Mutations in an antibody Fv modelled against a hemerythrin-like protein

A lone tryptophan marked the helical site on the target, a hemerythrin-like domain-containing protein from Rhizobiaceae. The binder was an antibody Fv with a heavy chain (HC) and a light chain (LC). All structures and effects on binding were computational predictions, not measurements.

Target sequence: MDHLALIEEHLAAAERHVADGERHVAHQREIVAKLEGNGSDTATARQLLSTFEEALAWHIADRDRLIREKLDAIR

Starting design: VH: EVKLEESGGGLVQPGGSLKLSCAASGFTFSSYDMSWVRQTPDKRLELVAATNDDGNLTYYPDSVKGRFTISRDRAKNTLYLQMSSLKSEDTAMYYCTRGNPKLHMSFEYWGQGTLVTVSA VL: DIVMTQSQKFMSTSVGDRVTVTCKASQNIYSRLAWYQQKPGQSPKGLIYSAFIRESGVPDRFIGSGSGTDFTLTISNVQSGDLAEYFCQQSDLMSFTFGAGTKLELK

Co-folded model of the target and the binder:
């Protein structure tokens, strides 16, 4: 597998992880909003939301780095 | 020459605290992700903390989340691991590591390690 | 979480032999896999990244291969200095989990 093809494979993986992370964050935000509307305790749900948001940020950084590596490889 | 030198390990009682340091040289410290990886007495390896080049992203496994904090001092080229609420299962050799700059998220360079022993 | 399995804890070999260390991931990790070498009394050292790319200074007799879930490290013409423990590690998800290791010993 050549260098560009490897970067593209890893970029595809990172893009999937970003898409998955976006879905997890959106779903967890709905859970927090429902608990707030019911007057229920949100501490545990907000902690999990924070974990999902941090994981998503890491996958976005991975994708962005791979995009830069792809652009450098094309030049 | 890339050089990573850990320090601050020692013997501590359960519930105690310890701060590890890793002095980095031979590369542009601010351009690399950095991590702590531990090796337990049975030789198993486990990532215990990672931080990105800017220091604004971190990761911790469940086994240490809430007890360990990774940080970096870009002016001193030093990585830190603040450990608290230590348990016997935290007994290990702690290695400072630098990631591979091309394809990210591998541990290319490792220090010599610093031993942490948690025993009553 | 991604579990990395190295089914053989020990492998016996002789100088000059060819040996293959295996590693299996519990889910597709593409080529996002690394191998590490740890000699007795030393810290681990990066050996291979992206499943098949050797780190700088690693002899070409170390060959990584595989993708998806099944990976191998092949060491040809084993030297006495290759008698070490070998660990695989997934670099696809944030946990960066390691295999339990395979120790290469003399017969």
């Amino acid at each position: 597998m050549d260098h560009l093809a490897l970067i593209e494979e890893h970029l595809a993986a990172a893009e999937r992880h970003v898409a998955d992370g976006e879905r997890h964050v959106a779903h967890q935000r709905e859970i927090v909003a429902k608990l707030e509307g019911n007057g229920s305790d949100t501490a545990t749900a907000r902690q999990l939301l924070s974990t999902f948001e941090e994981a998503l940020a890491w996958h976005i950084a991975d994708r962005d780095r791979l995009i830069r590596e792809k652009l450098d490889a094309i030049r | 020459e890339v050089k990573l030198e850990e320090s601050g390990g020692g013997l501590v009682q359960p519930g105690g605290s310890l701060k590890l340091s890793c002095a980095a040289s031979g590369f542009t410290f601010s351009s690399y992700d950095m991590s702590w990886v531990r090796q337990t007495p049975d030789k198993r390896l486990e990532l215990v903390a990672a931080t990105n080049d800017d220091g604004n992203l971190t990761y911790y496994p469940d086994s240490v989340k809430g007890r360990f904090t990774i940080s970096r001092d870009r002016a001193k080229n030093t990585l830190y691991l603040q450990m608290s609420s230590l348990k016997s299962e935290d007994t290990a050799m702690y290695y400072c590591t630098r990631g591979n700059p091309k394809l990210h998220m591998s541990f290319e360079y490792w220090g010599q390690g610093t031993l942490v022993t948690v025993s009553a | 979480d991604i579990v990395m399995t190295q089914s053989q804890k020990f492998m016996s070999t002789s100088v000059g032999d060819r040996v293959t260390v295996t590693c299996k991931a519990s889910q597709n990790i593409y080529s996002r896999l690394a191998w590490y070498q740890q000699k007795p009394g030393q810290s681990p050292k990066g050996l291979i990244y992206s499943a098949f790319i050797r780190e700088s200074g690693v002899p070409d007799r170390f060959i990584g291969s595989g993708s998806g879930t099944d990976f191998t490290l092949t060491i040809s013409n084993v030297q006495s200095g290759d008698l070490a423990e070998y660990f695989c590690q997934q670099s696809d998800l944030m946990s960066f989990t390691f295999g339990a290791g395979t120790k290469l010993e003399l017969k």

Numbering ran sequentially along each chain, not by an antibody scheme. Binder residues are prefixed HC or LC, and unprefixed residues belong to the target. In the starting model, HC Asn52, HC Leu57, HC Met105 and LC Met94 surrounded Trp58, and HC Asp33 paired with Arg65. The LC also met Leu6, Glu9, His10, Ala13, Arg16, His17 and Asp62. Each mutant was built from and compared with the best design so far, called the reference.

The first mutation, LC Asp92 to His, had a predicted effect that came down to two words: far worse. In the reference, this CDR-L3 aspartate lay against His17 and hydrogen bonded to it. The mutant could not be placed reliably on the target, so its contacts were unknown. A small, negatively charged acceptor probably suited the target histidine better than a second imidazole ring did.

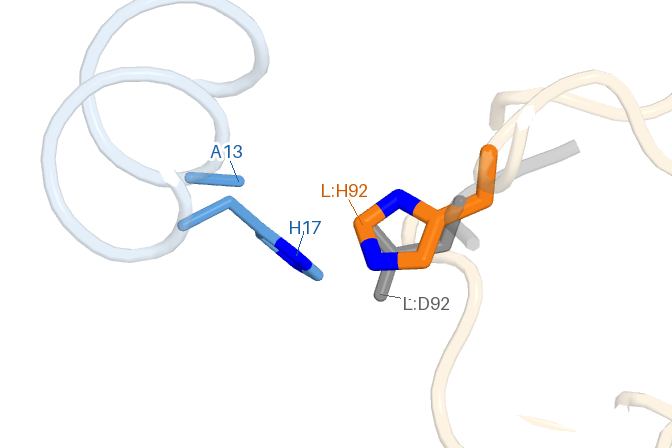
LC Asp92 to His near Ala13 and His17, with the old side chain gray, the new one orange and target residues blue. The close-ups each come from a single predicted structure, whose polar contacts are dashed; the text goes by what most predictions agree on, which may be fewer bonds.

The LC Ser31 to Lys mutant brought no real gain or loss in predicted binding. The CDR-L1 serine had made backbone and side-chain hydrogen bonds with Glu9. Lysine replaced these with a salt bridge to the same glutamate and reached Met1 and Leu6. LC Ser50 gained a hydrogen bond to His10, while LC Tyr30 lost contact with Glu9. One polar attachment apparently compensated for another, and serine was retained.

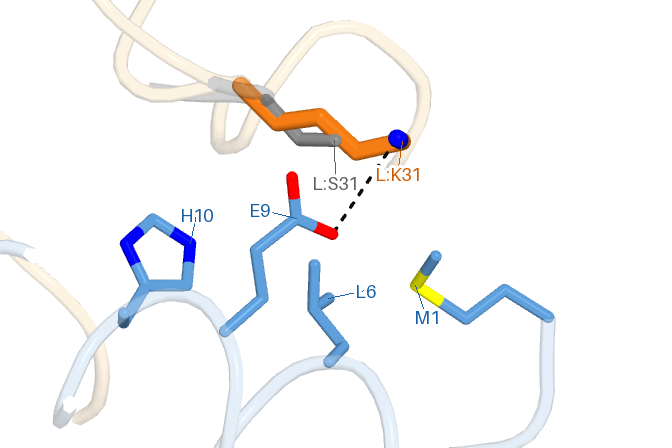
LC Ser31 to Lys, with target Met1, Leu6, Glu9 and His10.

When LC Arg32 to Gln was combined with LC Asp92 to Ser, predicted binding fell sharply. The CDR-L1 arginine had formed a salt bridge with Asp62 and a hydrogen bond to the His10 backbone, linking two distant stretches of the target, while the aspartate held His17. No dependable complex emerged with the neutral replacements. Losing either charge could have been responsible.

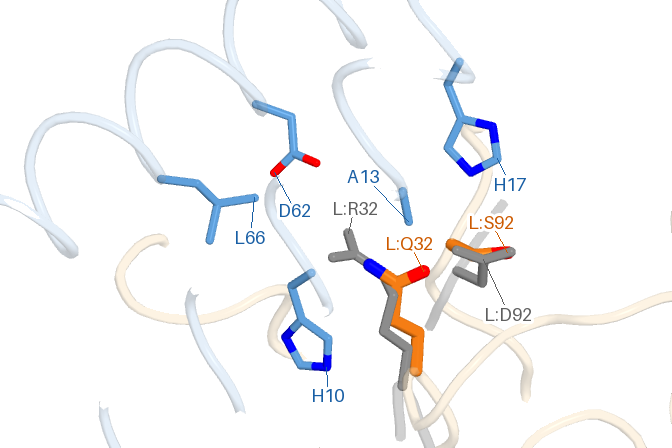
LC Arg32 to Gln and LC Asp92 to Ser, with target His10, His17 and Asp62.

The LC Met94 to Gln mutant was compared with the reference, and its modelled binding was judged much poorer. This CDR-L3 methionine had rested on Trp58, and with glutamine the position of the Fv became uncertain. Because the two side chains are similar in length, the likely problem was a polar amide where the indole ring favored a nonpolar neighbor.

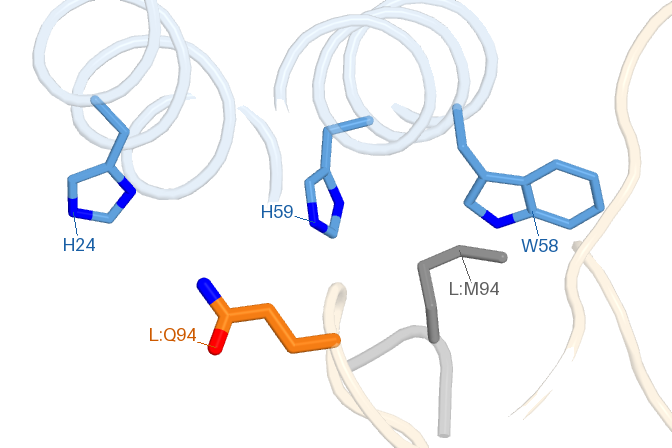
LC Met94 to Gln, laid onto the earlier design's pose, with target His24, Trp58 and His59.

For HC Asp53 to Ser, the computed call was that binding stayed essentially flat. Neither residue at this CDR-H2 position touched the target consistently. New contacts appeared elsewhere, joining HC Pro101 to Arg65, HC His104 to Leu66 and LC Ser50 to His10. They brought no evident advantage, and the mutation was not carried forward.

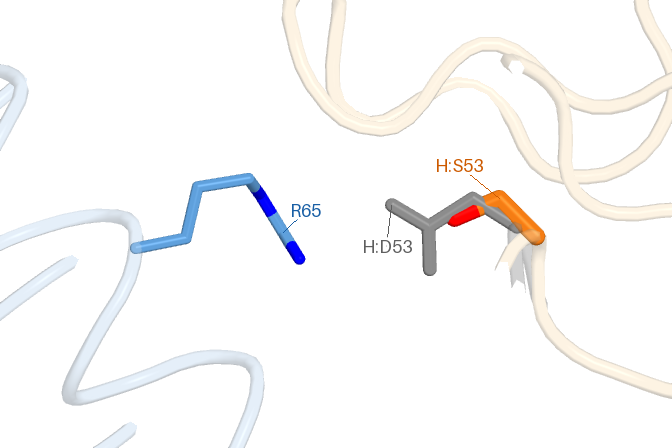
HC Asp53 to Ser, with target Arg65.

With HC Leu57 to Tyr, recognition of the target was predicted to deteriorate severely. The CDR-H2 leucine had covered both Ala57 and Trp58, whereas tyrosine touched only Ala57. The Fv shifted, separating HC Asn52 from Trp58 and breaking the backbone hydrogen bond between LC Ser31 and Glu9. The larger, rigid ring seemed to fit poorly beside the tryptophan, with consequences for both chains.

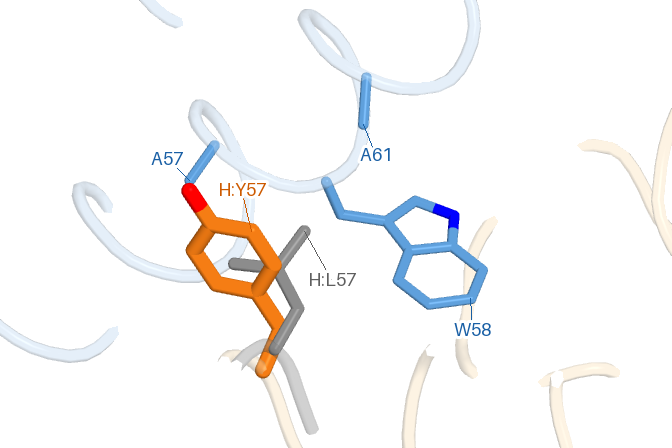
HC Leu57 to Tyr, with target Ala57, Trp58 and Ala61.

The predicted effect of HC Leu103 to Lys was, in a word, neutral. Leucine in CDR-H3 had touched Leu6, while lysine found no lasting partner, and HC Pro101 came against Arg65. The leucine contact was therefore either dispensable or offset by the new one. The starting design remained the reference.

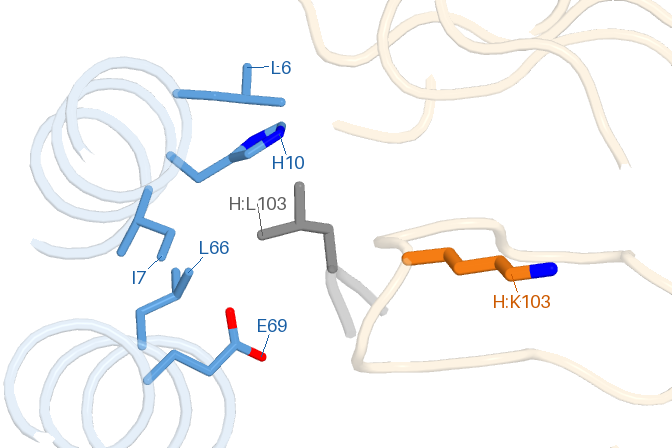
HC Leu103 to Lys, with target Leu6, Ile7, His10, Leu66 and Glu69.

The LC Ile29 to Val mutant was one to keep, with better predicted binding. Neither side chain at this CDR-L1 position made a stable target contact, so the contacts did not explain the gain. Removing one carbon may have helped seat the loop carrying LC Tyr30, LC Ser31 and LC Arg32. This mutant became the reference.

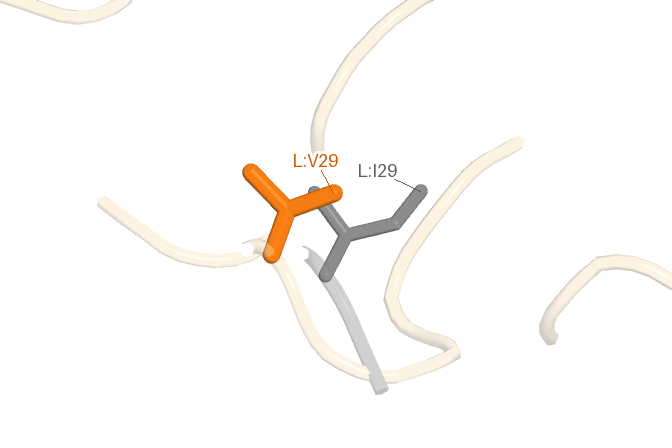
LC Ile29 to Val, with no target residue close enough to be drawn.

On changing LC Ser31 to Leu, computed binding dropped steeply. Leucine gave up the hydrogen bonds to Glu9 and settled against His3 and Leu6 as the Fv moved. New LC contacts formed with His3 and His10, but HC Asp33, HC Ala50 and HC Asn52 all left Trp58. Unlike the tolerated lysine, leucine offered the glutamate no polar side chain, which probably allowed the displacement.

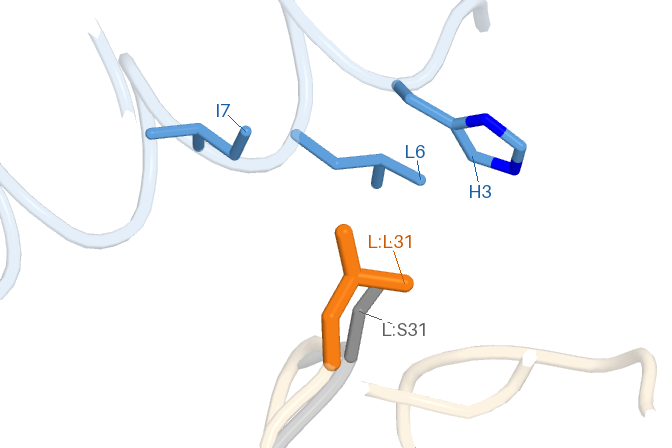
LC Ser31 to Leu, with the old binder laid onto the new pose beside target His3, Leu6 and Ile7.

Set against the reference, the HC His104 to Phe mutant was judged better in predicted binding. The CDR-H3 histidine had lain against His10 and Leu66, but phenylalanine sat against Trp58, His59 and Asp62. LC Met94 also gained a backbone hydrogen bond with His59. The nonpolar ring plausibly extended the hydrophobic cluster around the tryptophan. It was carried forward alongside LC Val29.

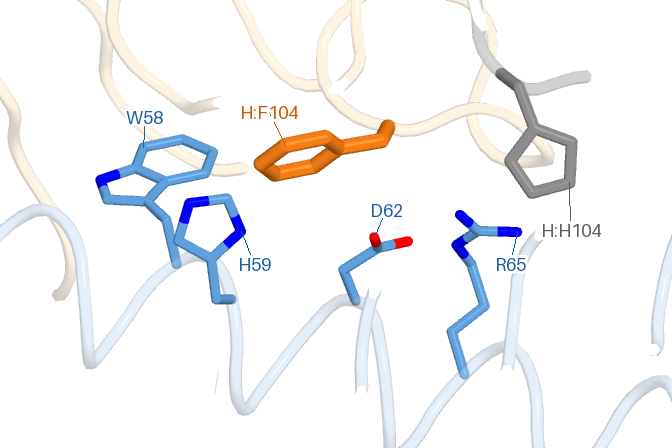
HC His104 to Phe, with the old binder laid onto the new pose beside target Trp58, His59, Asp62 and Arg65.

The call for HC Tyr59 to Phe together with LC Arg32 to Tyr was a large fall in predicted binding. The CDR-H2 tyrosine had stretched along Thr51, Glu54, Ala55 and Trp58. The arginine had touched His10 and paired with Asp62, despite the nearby positive charge of Arg65. The mutant had no well-defined binding orientation. Removal of the salt bridge was a plausible cause, although neither mutation was tested alone.

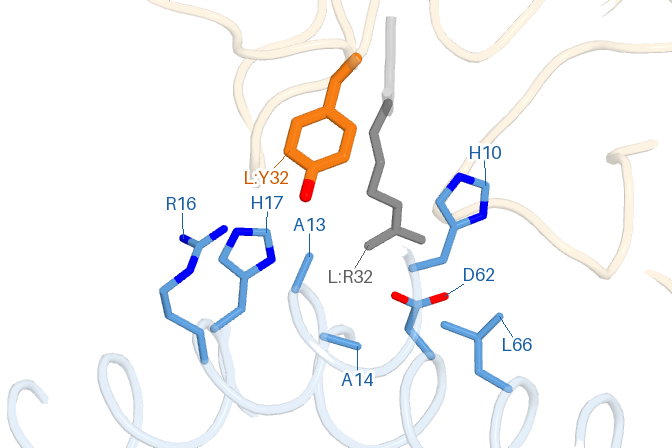
LC Arg32 to Tyr, with target residues including His10, His17, Asp62 and Leu66.

Once HC Phe104 was changed to Tyr, recognition was expected to weaken. Tyrosine kept Asp62 and reached Arg65 but left Trp58 and His59. HC Tyr59 also lost Thr51 and Glu54, and HC Lys65 lost a backbone hydrogen bond with Gln47. Together with the earlier histidine, this suggested that a ring bearing a polar group was less suited to the space beside the tryptophan. Phenylalanine stayed.

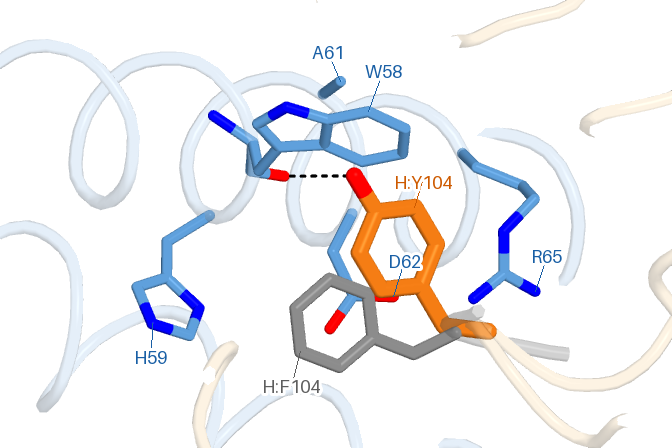
HC Phe104 to Tyr, with target Trp58, His59, Asp62 and Arg65.

For HC Phe104 to Trp paired with LC Met94 to Asn, the prediction was, in short, much worse. Both original residues had contacted Trp58 and His59, and the methionine also touched Ala55. No trustworthy arrangement was obtained for the mutant. Asparagine recalled the unfavorable glutamine at the same position, so the loss could not be assigned to the bulkier HC ring.

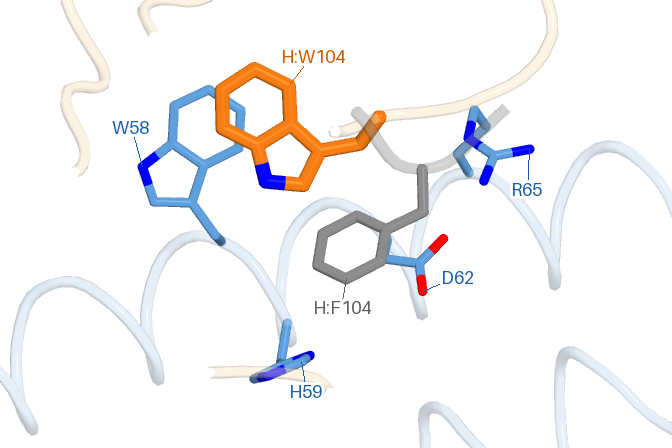
HC Phe104 to Trp, laid onto the earlier design's pose, with target Trp58, His59, Asp62 and Arg65.

The LC Ser31 to Asn mutant was one to drop, with weaker modelled binding. In this reference, serine hydrogen bonded to both Glu9 and His10. Asparagine kept a bond to Glu9 but lost the backbone bond and the link to His10. LC Tyr30 also parted from Glu9, and HC Lys65 lost its bond with Gln47. Polarity alone was apparently insufficient without the compact fit of serine or the charge of lysine.

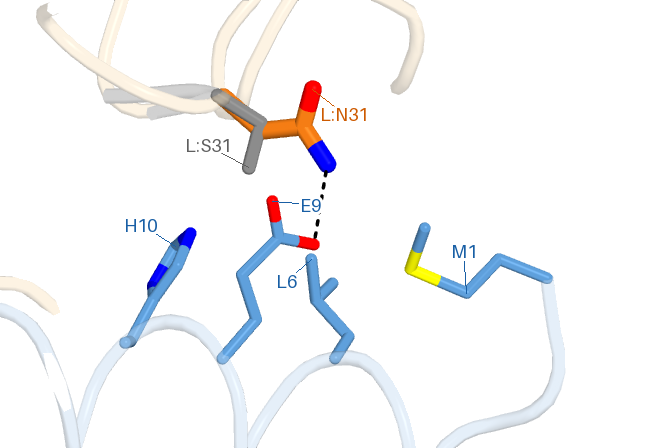
LC Ser31 to Asn, with target Met1, Leu6, Glu9 and His10.

When HC Asp33 to Gly and LC Ser95 to Pro were made together, predicted binding rose. By this stage the CDR-H1 aspartate lay against Trp58 and no longer paired with Arg65. Glycine made no persistent contact, nor did either residue at the CDR-L3 position, and the bond between HC Lys65 and Gln47 disappeared. The contacts thus did not account for the improvement. Removing a charge beside the indole or stiffening CDR-L3 might have helped, but the effects were not separated. Both mutations entered the reference.

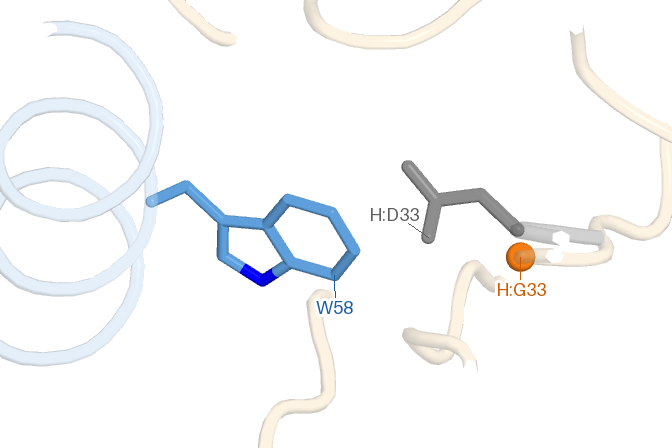
HC Asp33 to Gly, with target Trp58.

The LC Asp92 to Gln mutant was assessed against that reference, and its computed binding was far weaker. Aspartate had still been hydrogen bonded to His17, whereas the mutant yielded no convincing complex. Glutamine can also accept hydrogen bonds, but it is longer and uncharged. As with histidine here, the result pointed to a preference for the short carboxylate.

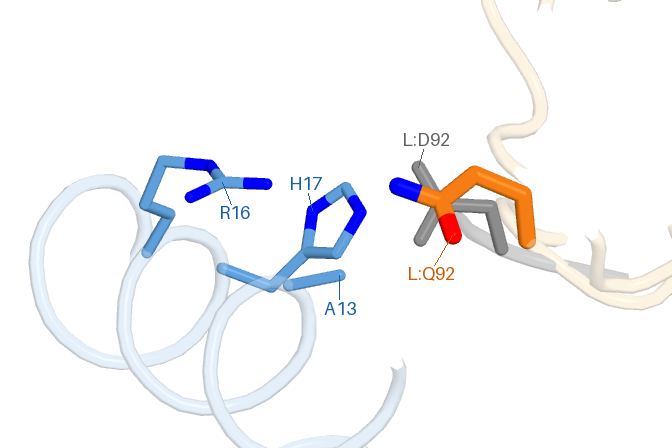
LC Asp92 to Gln, with target Ala13, Arg16 and His17.

For HC Leu57 to Phe with LC Tyr30 to Gln, the call was that predicted binding went far down. Glutamine preserved the contacts with Glu9 and Ala13 but not the hydrogen bond to Arg16. Phenylalanine kept Ala57 and lost Trp58, as tyrosine had. HC Asn52, HC Thr58 and HC Tyr59 also lost Trp58 contacts, while HC Phe104 gained His3 and His10 and HC Pro101 gained Arg65. The resemblance to the tyrosine mutant implicated the aromatic ring, though the LC change may have contributed.

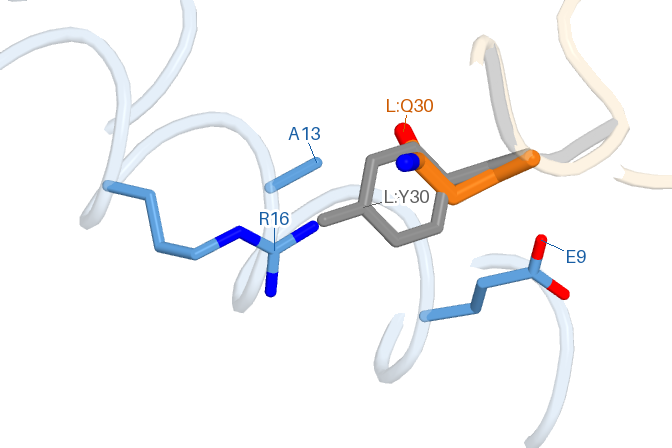
LC Tyr30 to Gln, with target Glu9, Ala13 and Arg16.

The best design overall carried LC Ile29 to Val, HC His104 to Phe, HC Asp33 to Gly and LC Ser95 to Pro. It was predicted to bind far better than the starting design, and its interface was modelled with confidence.

Final design: VH: EVKLEESGGGLVQPGGSLKLSCAASGFTFSSYGMSWVRQTPDKRLELVAATNDDGNLTYYPDSVKGRFTISRDRAKNTLYLQMSSLKSEDTAMYYCTRGNPKLFMSFEYWGQGTLVTVSA VL: DIVMTQSQKFMSTSVGDRVTVTCKASQNVYSRLAWYQQKPGQSPKGLIYSAFIRESGVPDRFIGSGSGTDFTLTISNVQSGDLAEYFCQQSDLMPFTFGAGTKLELK

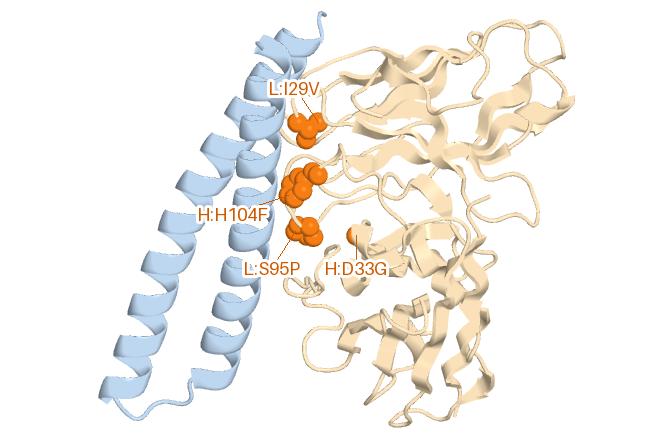
The whole final complex, with the target pale blue, the binder pale orange and side chains that differ from the start as orange spheres.

The predictions favored a closely fitted, largely nonpolar enclosure for Trp58. Its preferred side chains were leucine at HC 57, phenylalanine at HC 104 and methionine at LC 94, accompanied by HC Ala50, HC Asn52, HC Tyr59 and HC Met105. The framework extended the interface, with HC Asp62 hydrogen bonded to Thr51 and HC Lys65 paired with Glu54, although neither position was varied.

On the polar part of the site, the models favored a short acidic residue at LC 92 for His17 and serine at LC 31 for Glu9 and His10, with lysine tolerated there in the starting design. LC Arg32 opposite Asp62 and LC Tyr30 opposite Arg16 appeared worth retaining, on the evidence of double mutants only. Outside direct contact, LC Val29 and the pair of HC Gly33 and LC Pro95 were preferred. The predictions argued against aromatic rings at HC 57, polar rings at HC 104, amides at LC 94, leucine or asparagine at LC 31, and loss of the carboxylate at LC 92.